Biochemist: The target is a family 2 glycosyl transferase from Streptococcus pneumoniae, possibly just one domain of it: MSELISVVVPIYNTGKYLVECVEHILKQTYQNIEIILVDDGSTDNSGEICDAFMMQDNRVRVLHQENKGGQHKLKIWGLV

The starting binder is a nanobody: EVQLVESGGGLVQAGGSLRLSCVASGIIIGDGILAWYRQPPGNERDWVATIARMGTKYADSVKGRFTVSRDNAKNTLYLQMNSLEPEDTATYYCWDYKNDIWGQGTLVTVSS

Folding the sequences together gives this model.
């Protein structure tokens, strides 16, 4: 029985580079993975790309958070 | 070579409908991620809608009025636009995430 590997990918305004990154992880021969995309308040299309991957592959999770006042803190949506 | 070509834009009265098409060549769109964006005159390109293997998602400003779909037999992405408003005036682009390619755009003008 293979162990689940969780890959956390922080994202801020990474645009198309996000596509290459996630595609690379999904192509690994080890298949028992989850990918957690943490969108830190992107202002480009990075957030929409994250959501698209969640609708494309059920191993992908997305967390969106706000970029507040020049501070970049990870907030797990729904956990306050 | 890989191309996306949009069509179906034009001048339409407020409250009207248009159906945009995006024909892909050089790739098979299959169940991959495709999106519609739009660029209003003098403004940035904004996300409109996305279609992927397991669902669709829409910007709040178009939800309930626009529908994204695809026809794999024609290798074509569609955007059905209903209840059009002057604020929908823009050049509409389709985008393929995997190849990172955009079409040339099709202009939609909504008059009041």
């Amino acid at each position: 029985m293979s162990e689940l590997i969780s890959v956390v990918v922080p994202i801020y305004n990474t645009g198309k580079y996000l596509v290459e990154c996630v595609e690379h992880i999904l192509k690994q021969t080890y298949q028992n993975i989850e990918i957690i995309l943490v969108d830190d308040g992107s202002t480009d299309n990075s957030g929409e790309i994250c959501d698209a991957f969640m609708m494309q592959d059920n191993r992908v999770r997305v967390l969106h958070q706000e970029n507040k006042g020049g501070q970049h803190k990870l907030k797990i949506w729904g956990l306050v | 070579e890989v191309q996306l070509v949009e069509s179906g834009g034009g001048l339409v009265q407020a409250g009207g409908s248009l159906r945009l098409s995006c024909v892909a060549s050089g790739i098979i769109i299959g169940d991959g991620i495709l999106a519609w964006y739009r660029q209003p005159p003098g403004n940035e390109r904004d996300w409109v809608a996305t279609i992927a293997r397991m669902g669709t998602k829409y910007a709040d400003s178009v939800k309930g009025r626009f529908t994204v779909s695809r026809d794999n037999a024609k290798n074509t992405l569609y955007l059905q636009m209903n209840s059009l408003e002057p604020e929908d005036t823009a050049t509409y682009y389709c985008w393929d995430y995997k190849n990172d390619i955009w079409g040339q755009g099709t202009l939609v003008t909504v008059s009041s």

How does it sit on the target?

Structural biologist: Every structure and binding outcome here is predicted, not measured. Numbering runs sequentially along each chain, with no antibody scheme.

The nanobody lies mainly against the target helix spanning E48 to Q56. In CDR1, I33 rests on target A52, F53 and Q56, and the D31 backbone hydrogen-bonds to Q56. In CDR2, T50, A52, R53 and M54 gather around target M55 and Q56, while K57 forms a salt bridge with target D51. Framework residues Y37 and W47 meet target N45 and E48. In CDR3, W95 touches target I49, Y97 covers target V19 and F53, and D100 pairs with target K16.

Biochemist: Which direction does affinity move with K98->L?

Structural biologist: Downward, in the prediction. The CDR3 lysine only grazes target V19, whereas leucine lies against target E23 and F53. The added contact doesn't pay, perhaps because it replaces a positive charge with a greasy group beside an acidic residue.

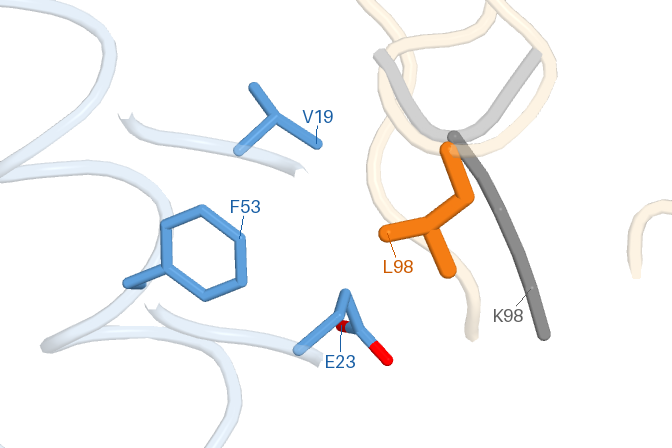
K98->L near target V19, E23 and F53, with the old side chain gray, the new one orange and target residues blue. Only one of the repeated predictions is pictured each time, with dashes for its possible hydrogen bonds; the text goes by what most predictions agree on, which may be fewer bonds.

Biochemist: What happens to binding with T50->Y?

Structural biologist: It likely goes down. Tyrosine meets target A52 and M55 just as threonine does, while binder D100 loses its salt bridge to target K16. The large ring gains no new partner and may nudge the binder out of position.

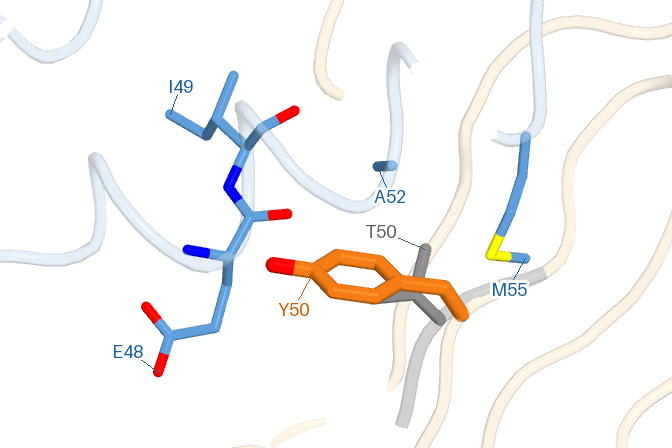
T50->Y with target E48, I49, A52 and M55.

Biochemist: Is Y97->E likely to make the binder stickier?

Structural biologist: No, likely far less sticky. Tyrosine covers the hydrophobic target residues V19 and F53, and with glutamate no reliable complex emerges. Presumably that patch offers a carboxylate little in exchange for the water it must shed.

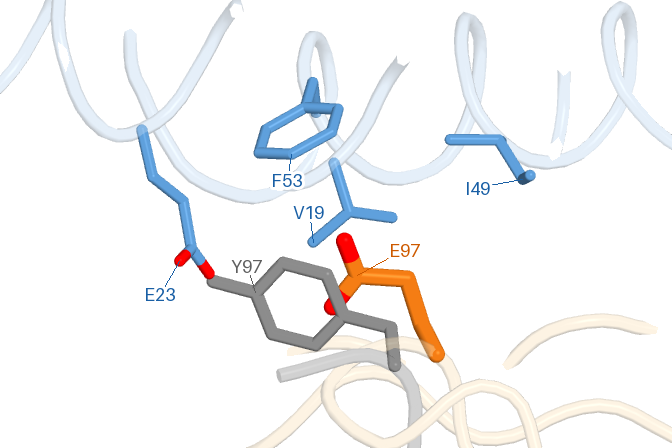
Y97->E with target V19, E23, I49 and F53.

Biochemist: Is the G55->N variant predicted to bind more strongly?

Structural biologist: No, it is predicted to bind much more weakly. This CDR2 glycine hardly reaches target M55, yet the variant cannot be placed with confidence. Glycine may matter for the loop shape it allows or the room it leaves.

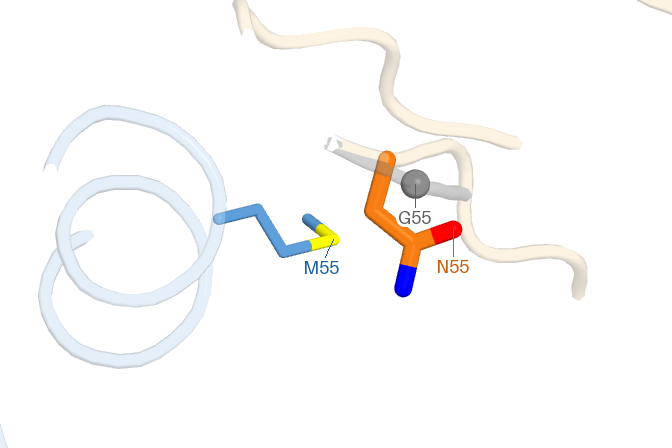
G55->N beside target M55.

Biochemist: Does I33->Y improve affinity?

Structural biologist: No, computed affinity drops. Tyrosine keeps target A52 and Q56 and adds a backbone hydrogen bond to Q56, but trades target F53 for M55. Other contacts shift too: binder Y37 and W47 let go of target N45 and E48, binder D100 and W95 take them up, and binder K98 pairs with target E23. The bulkier residue seems to force a less favorable seating.

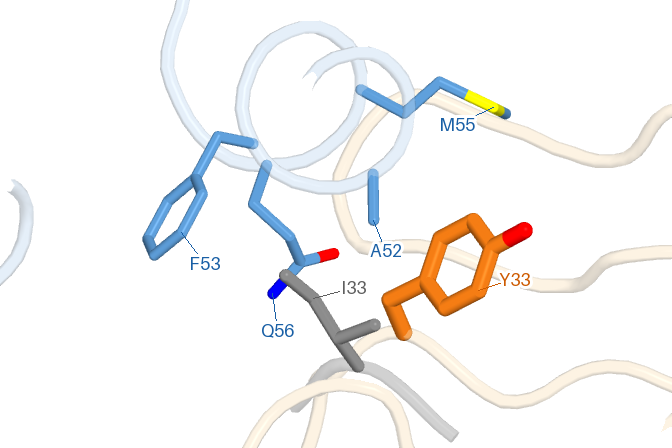
I33->Y with target A52, F53, M55 and Q56.

Biochemist: Is R53->E likely to harm binding?

Structural biologist: Yes, it is likely harmful. Glutamate still lies against target Q56 and bonds to it through the binder backbone, but arginine's hydrogen bond to the Q56 backbone disappears. A carboxylate cannot donate that bond, and it may also be unwelcome near target D57.

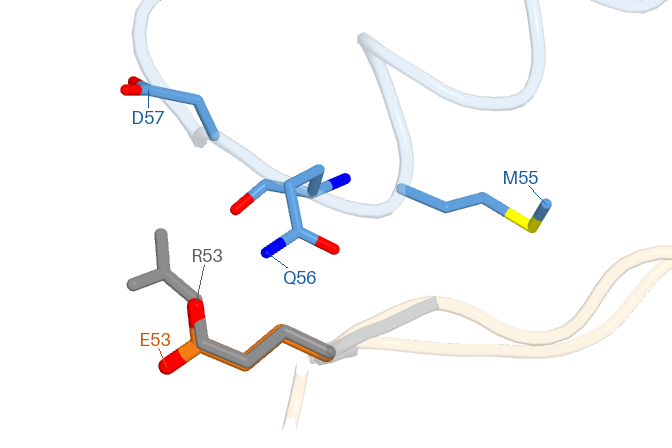
R53->E with target M55, Q56 and D57.

Biochemist: Which way does affinity go with G32->R?

Structural biologist: Upward, by prediction, so this variant becomes the running best and the next steps build on it. Like glycine, arginine at this CDR1 position only brushes target Q56, so direct contact doesn't explain the gain. Elsewhere, binder K98 acquires a salt bridge to target E23. A subtle loop adjustment or extra positive charge near an acidic surface could contribute.

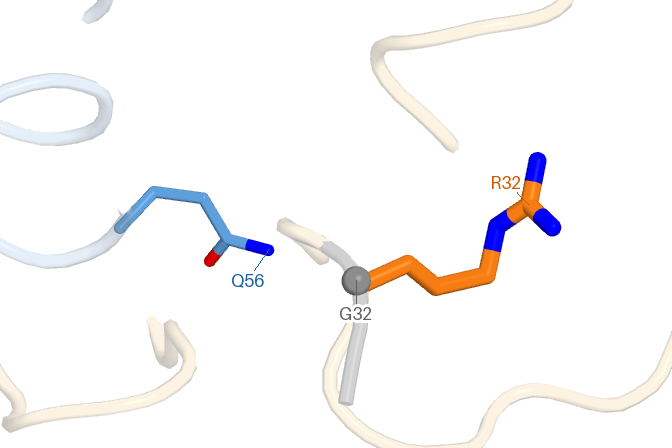
G32->R beside target Q56.

Biochemist: What does R53->K do to binding?

Structural biologist: Binding likely stays put, and the running best keeps arginine. Lysine retains the packing and the bond from the binder backbone to target Q56, but loses the bond to Q56's own backbone. Glutamate loses that same bond and fares worse, which suggests that charge matters more here than the hydrogen bond.

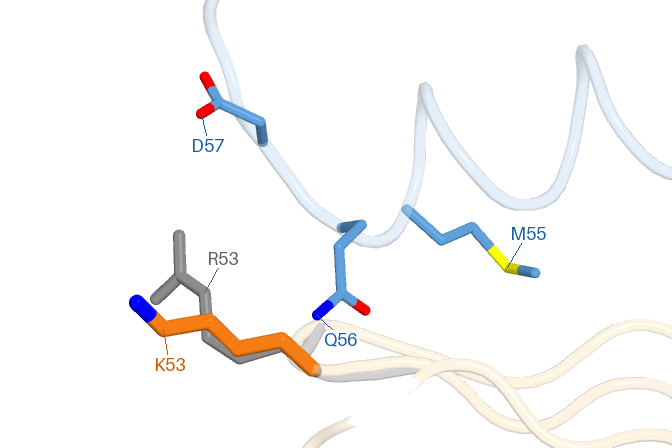
R53->K with target M55, Q56 and D57.

Biochemist: Is I33->H likely to give a stickier binder?

Structural biologist: No, a far less sticky one is expected. Isoleucine fits against target A52, F53 and Q56, while the histidine variant finds no convincing placement. A flat, polar ring may be a poor substitute for a branched hydrocarbon on this largely nonpolar spot.

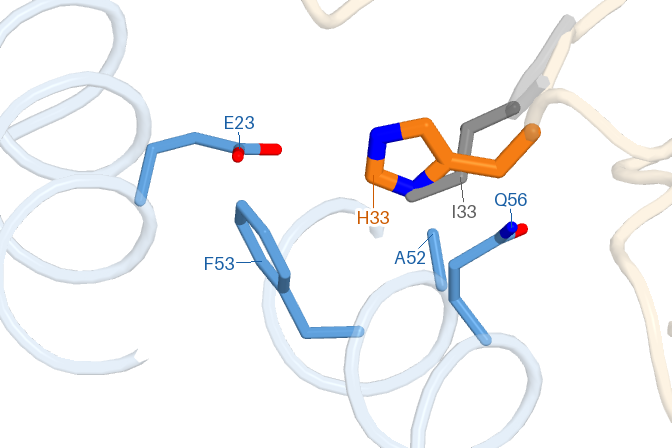
I33->H with target E23, A52, F53 and Q56.

Biochemist: With binder R32 in place, is G55->N predicted to strengthen binding?

Structural biologist: No, predicted binding is again much weaker. The glycine's contact with target M55 is marginal, and asparagine once more leaves no dependable model of the complex. The CDR1 change apparently cannot make up for whatever is disturbed in CDR2.

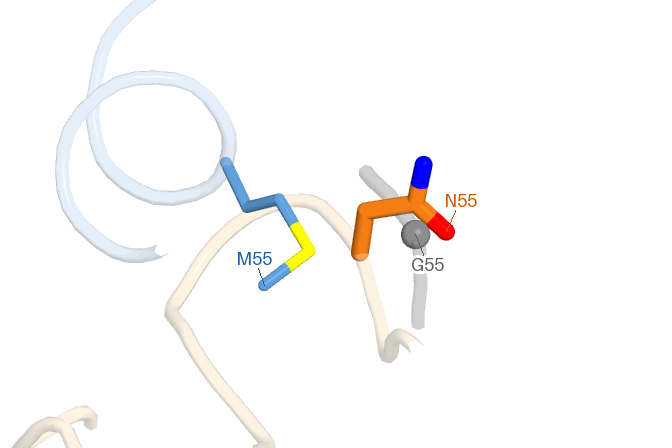
G55->N next to target M55.

Biochemist: Tell me whether Y97->H improves affinity.

Structural biologist: No, modelled affinity is about steady, so tyrosine stays. In the running best, Y97 touches target V19, E23 and F53 and hydrogen-bonds to E23. Histidine keeps V19 and F53 and exchanges E23 for target I49, while binder K98 loses its salt bridge to E23. The new packing may roughly offset the lost polar contacts.

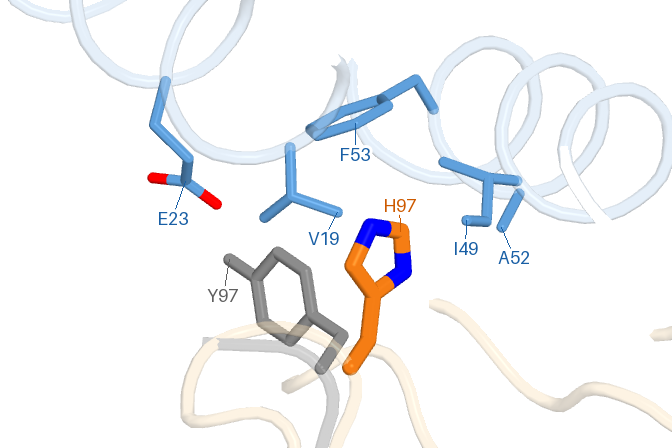
Y97->H with target V19, E23, I49, A52 and F53.

Biochemist: Would I33->N hurt binding?

Structural biologist: Yes, it is predicted to. Asparagine hydrogen-bonds to the backbone of target A52, and its own backbone bonds to target Q56, but it loses target F53. Binder Y97 also slides from target V19 and E23 toward I49 and A52. As with tyrosine at position 33, new hydrogen bonding doesn't seem to repay the loss of isoleucine's fit against F53.

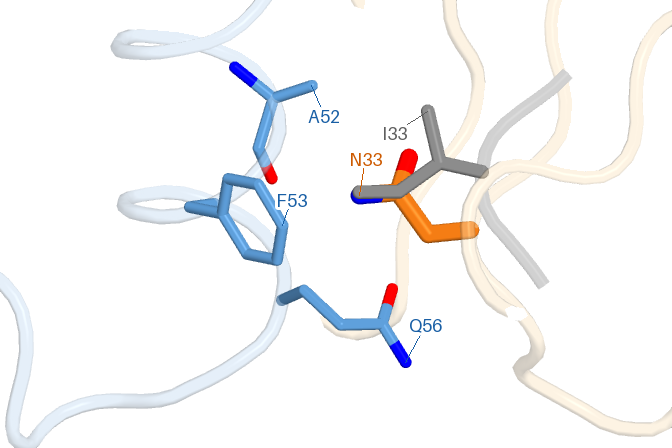
I33->N with target A52, F53 and Q56.

Biochemist: Where does affinity move with A52->G in the binder?

Structural biologist: Sharply downward, the prediction says. This CDR2 alanine nestles against target M55 and Q56, and without its methyl group the binding arrangement becomes uncertain. Glycine may both leave a gap and loosen the loop.

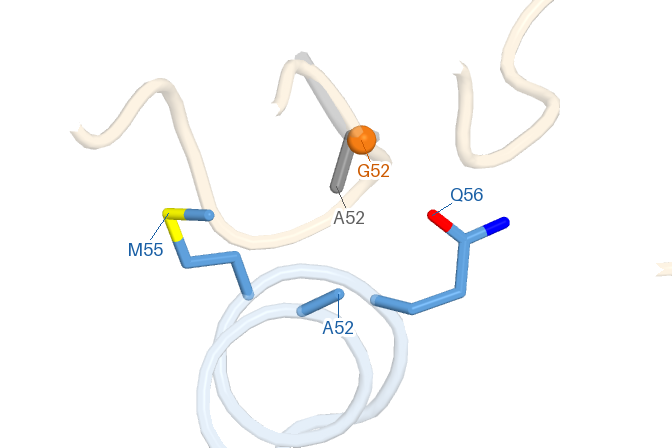
Binder A52->G laid onto the earlier design's pose, with target A52, M55 and Q56.

Biochemist: What becomes of binding in the G55->I variant?

Structural biologist: It likely falls steeply. Glycine lies just at the edge of target M55, and isoleucine yields no trustworthy complex. With a polar and a hydrophobic replacement both failing, the likelier problem is having a side chain there at all.

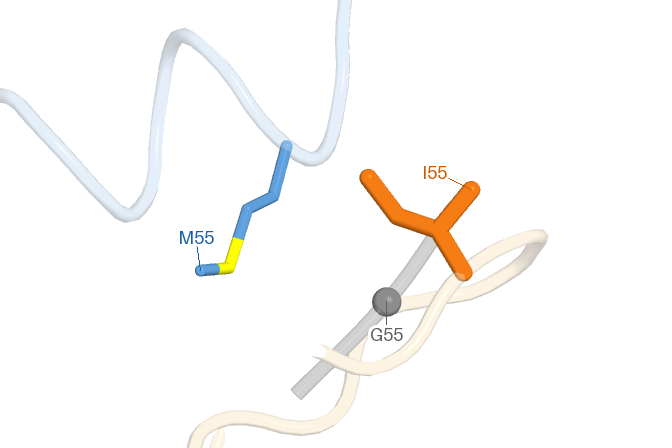
G55->I beside target M55.

Biochemist: Should Y97->F make the binder stickier?

Structural biologist: No, likely less sticky. Removing the hydroxyl removes the hydrogen bond to target E23. The ring keeps target V19 and F53 but moves onto target I49 and A52, and binder I33 loses its contact with F53. One reading is that the untethered ring settles where it disturbs a useful neighbor.

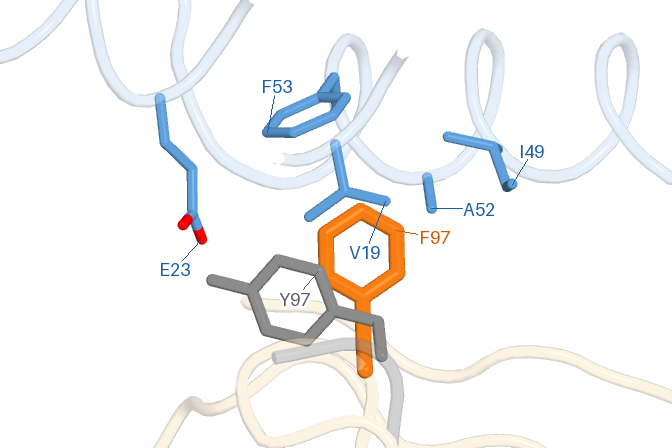
Y97->F with target V19, E23, I49, A52 and F53.

Biochemist: Is the binder with A52->V predicted to hold on more strongly?

Structural biologist: No, far more weakly, according to the prediction. Alanine fits against target M55 and Q56, but valine gives no credible bound structure. Its branched side chain may be too wide for that space.

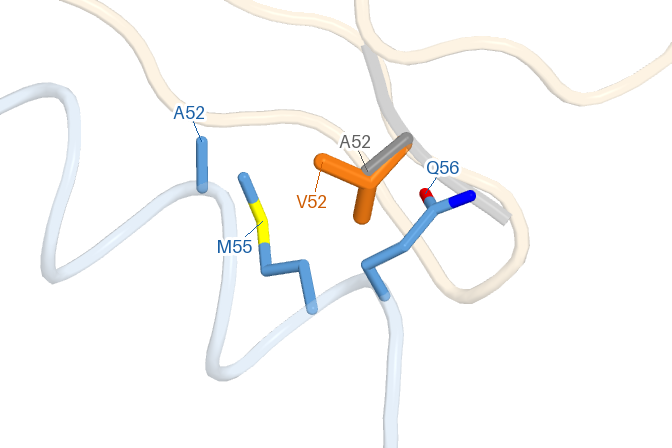
Binder A52->V laid onto the earlier design's pose, with target A52, M55 and Q56.

Biochemist: Is Y97->L likely to be harmful?

Structural biologist: No, it is likely beneficial, and it joins G32->R in the running best. Leucine gives up target E23 and sits on target V19, I49 and F53, an entirely hydrophobic set. Unlike phenylalanine, it leaves binder I33 in touch with F53. Histidine reaches the same residues without a gain, so the advantage plausibly comes from being both compact and nonpolar.

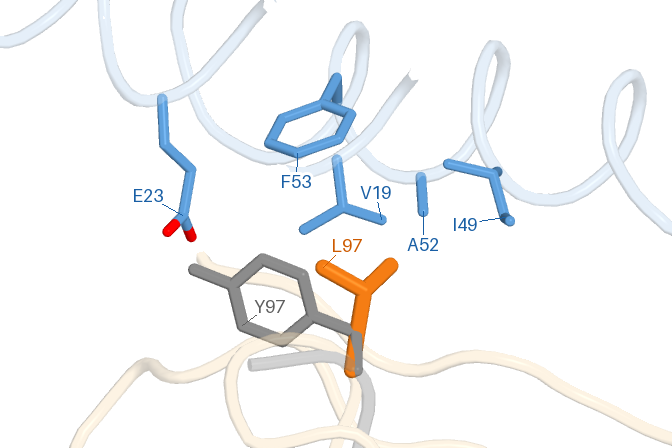
Y97->L with target V19, E23, I49, A52 and F53.

Biochemist: In which direction does binder A52->P take affinity?

Structural biologist: Far downward, as computed. Alanine's fit against target M55 and Q56 gives way to a complex too uncertain to interpret. Proline restricts the backbone and removes its amide hydrogen, either of which could distort CDR2.

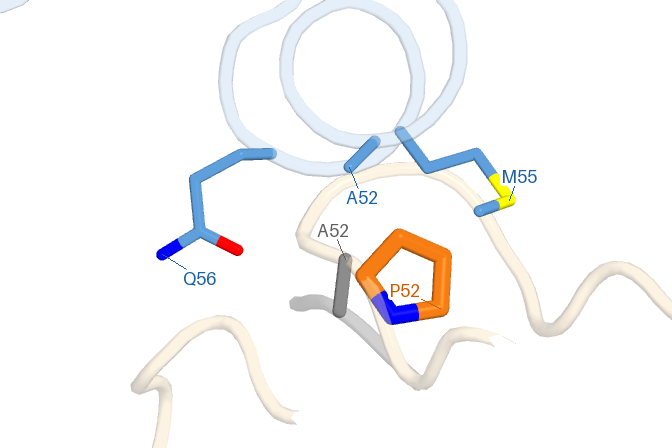
Binder A52->P laid onto the earlier design's pose, with target A52, M55 and Q56.

Biochemist: Which design comes out best overall?

Structural biologist: The one carrying G32->R/Y97->L: EVQLVESGGGLVQAGGSLRLSCVASGIIIGDRILAWYRQPPGNERDWVATIARMGTKYADSVKGRFTVSRDNAKNTLYLQMNSLEPEDTATYYCWDLKNDIWGQGTLVTVSS

It is predicted to bind better than the start, with moderate confidence in the interface. The original CDR1, CDR2 and framework contacts remain. In CDR3, neither K98 nor D100 now forms a salt bridge, and K98 lies near target K27, a possible source of repulsion.

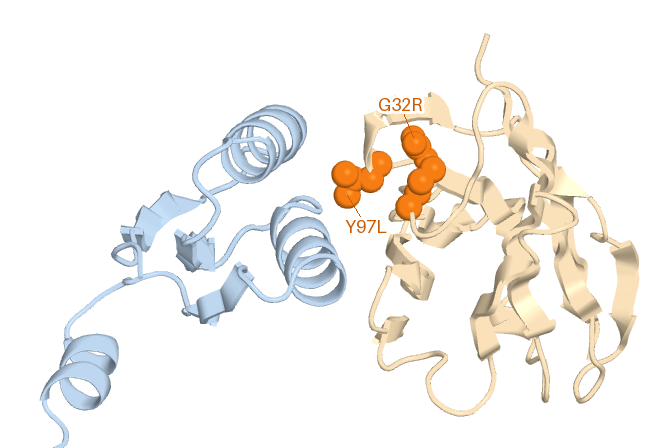
The whole final complex, with the target pale blue, the binder pale orange and the side chains of G32->R/Y97->L as orange spheres.

Biochemist: So what does this target want from a binder?

Structural biologist: The predictions favor branched hydrocarbon side chains around target F53, namely isoleucine at binder position 33 and leucine at 97. Around target M55 and Q56 they favor a closely fitted CDR2, with alanine at 52, a positive residue at 53 and glycine at 55. Arginine at 32 helps, apparently indirectly. Binder D31, Y37, W47, M54, K57 and W95 also carry the modelled interface, though no step tests them.

The predictions argue against glutamate at binder positions 53 or 97, tyrosine at 50, leucine at 98, rings or polar groups at 33, and every replacement tried at 52 and 55. On this surface, preserving the fit appears to count for more than adding contacts.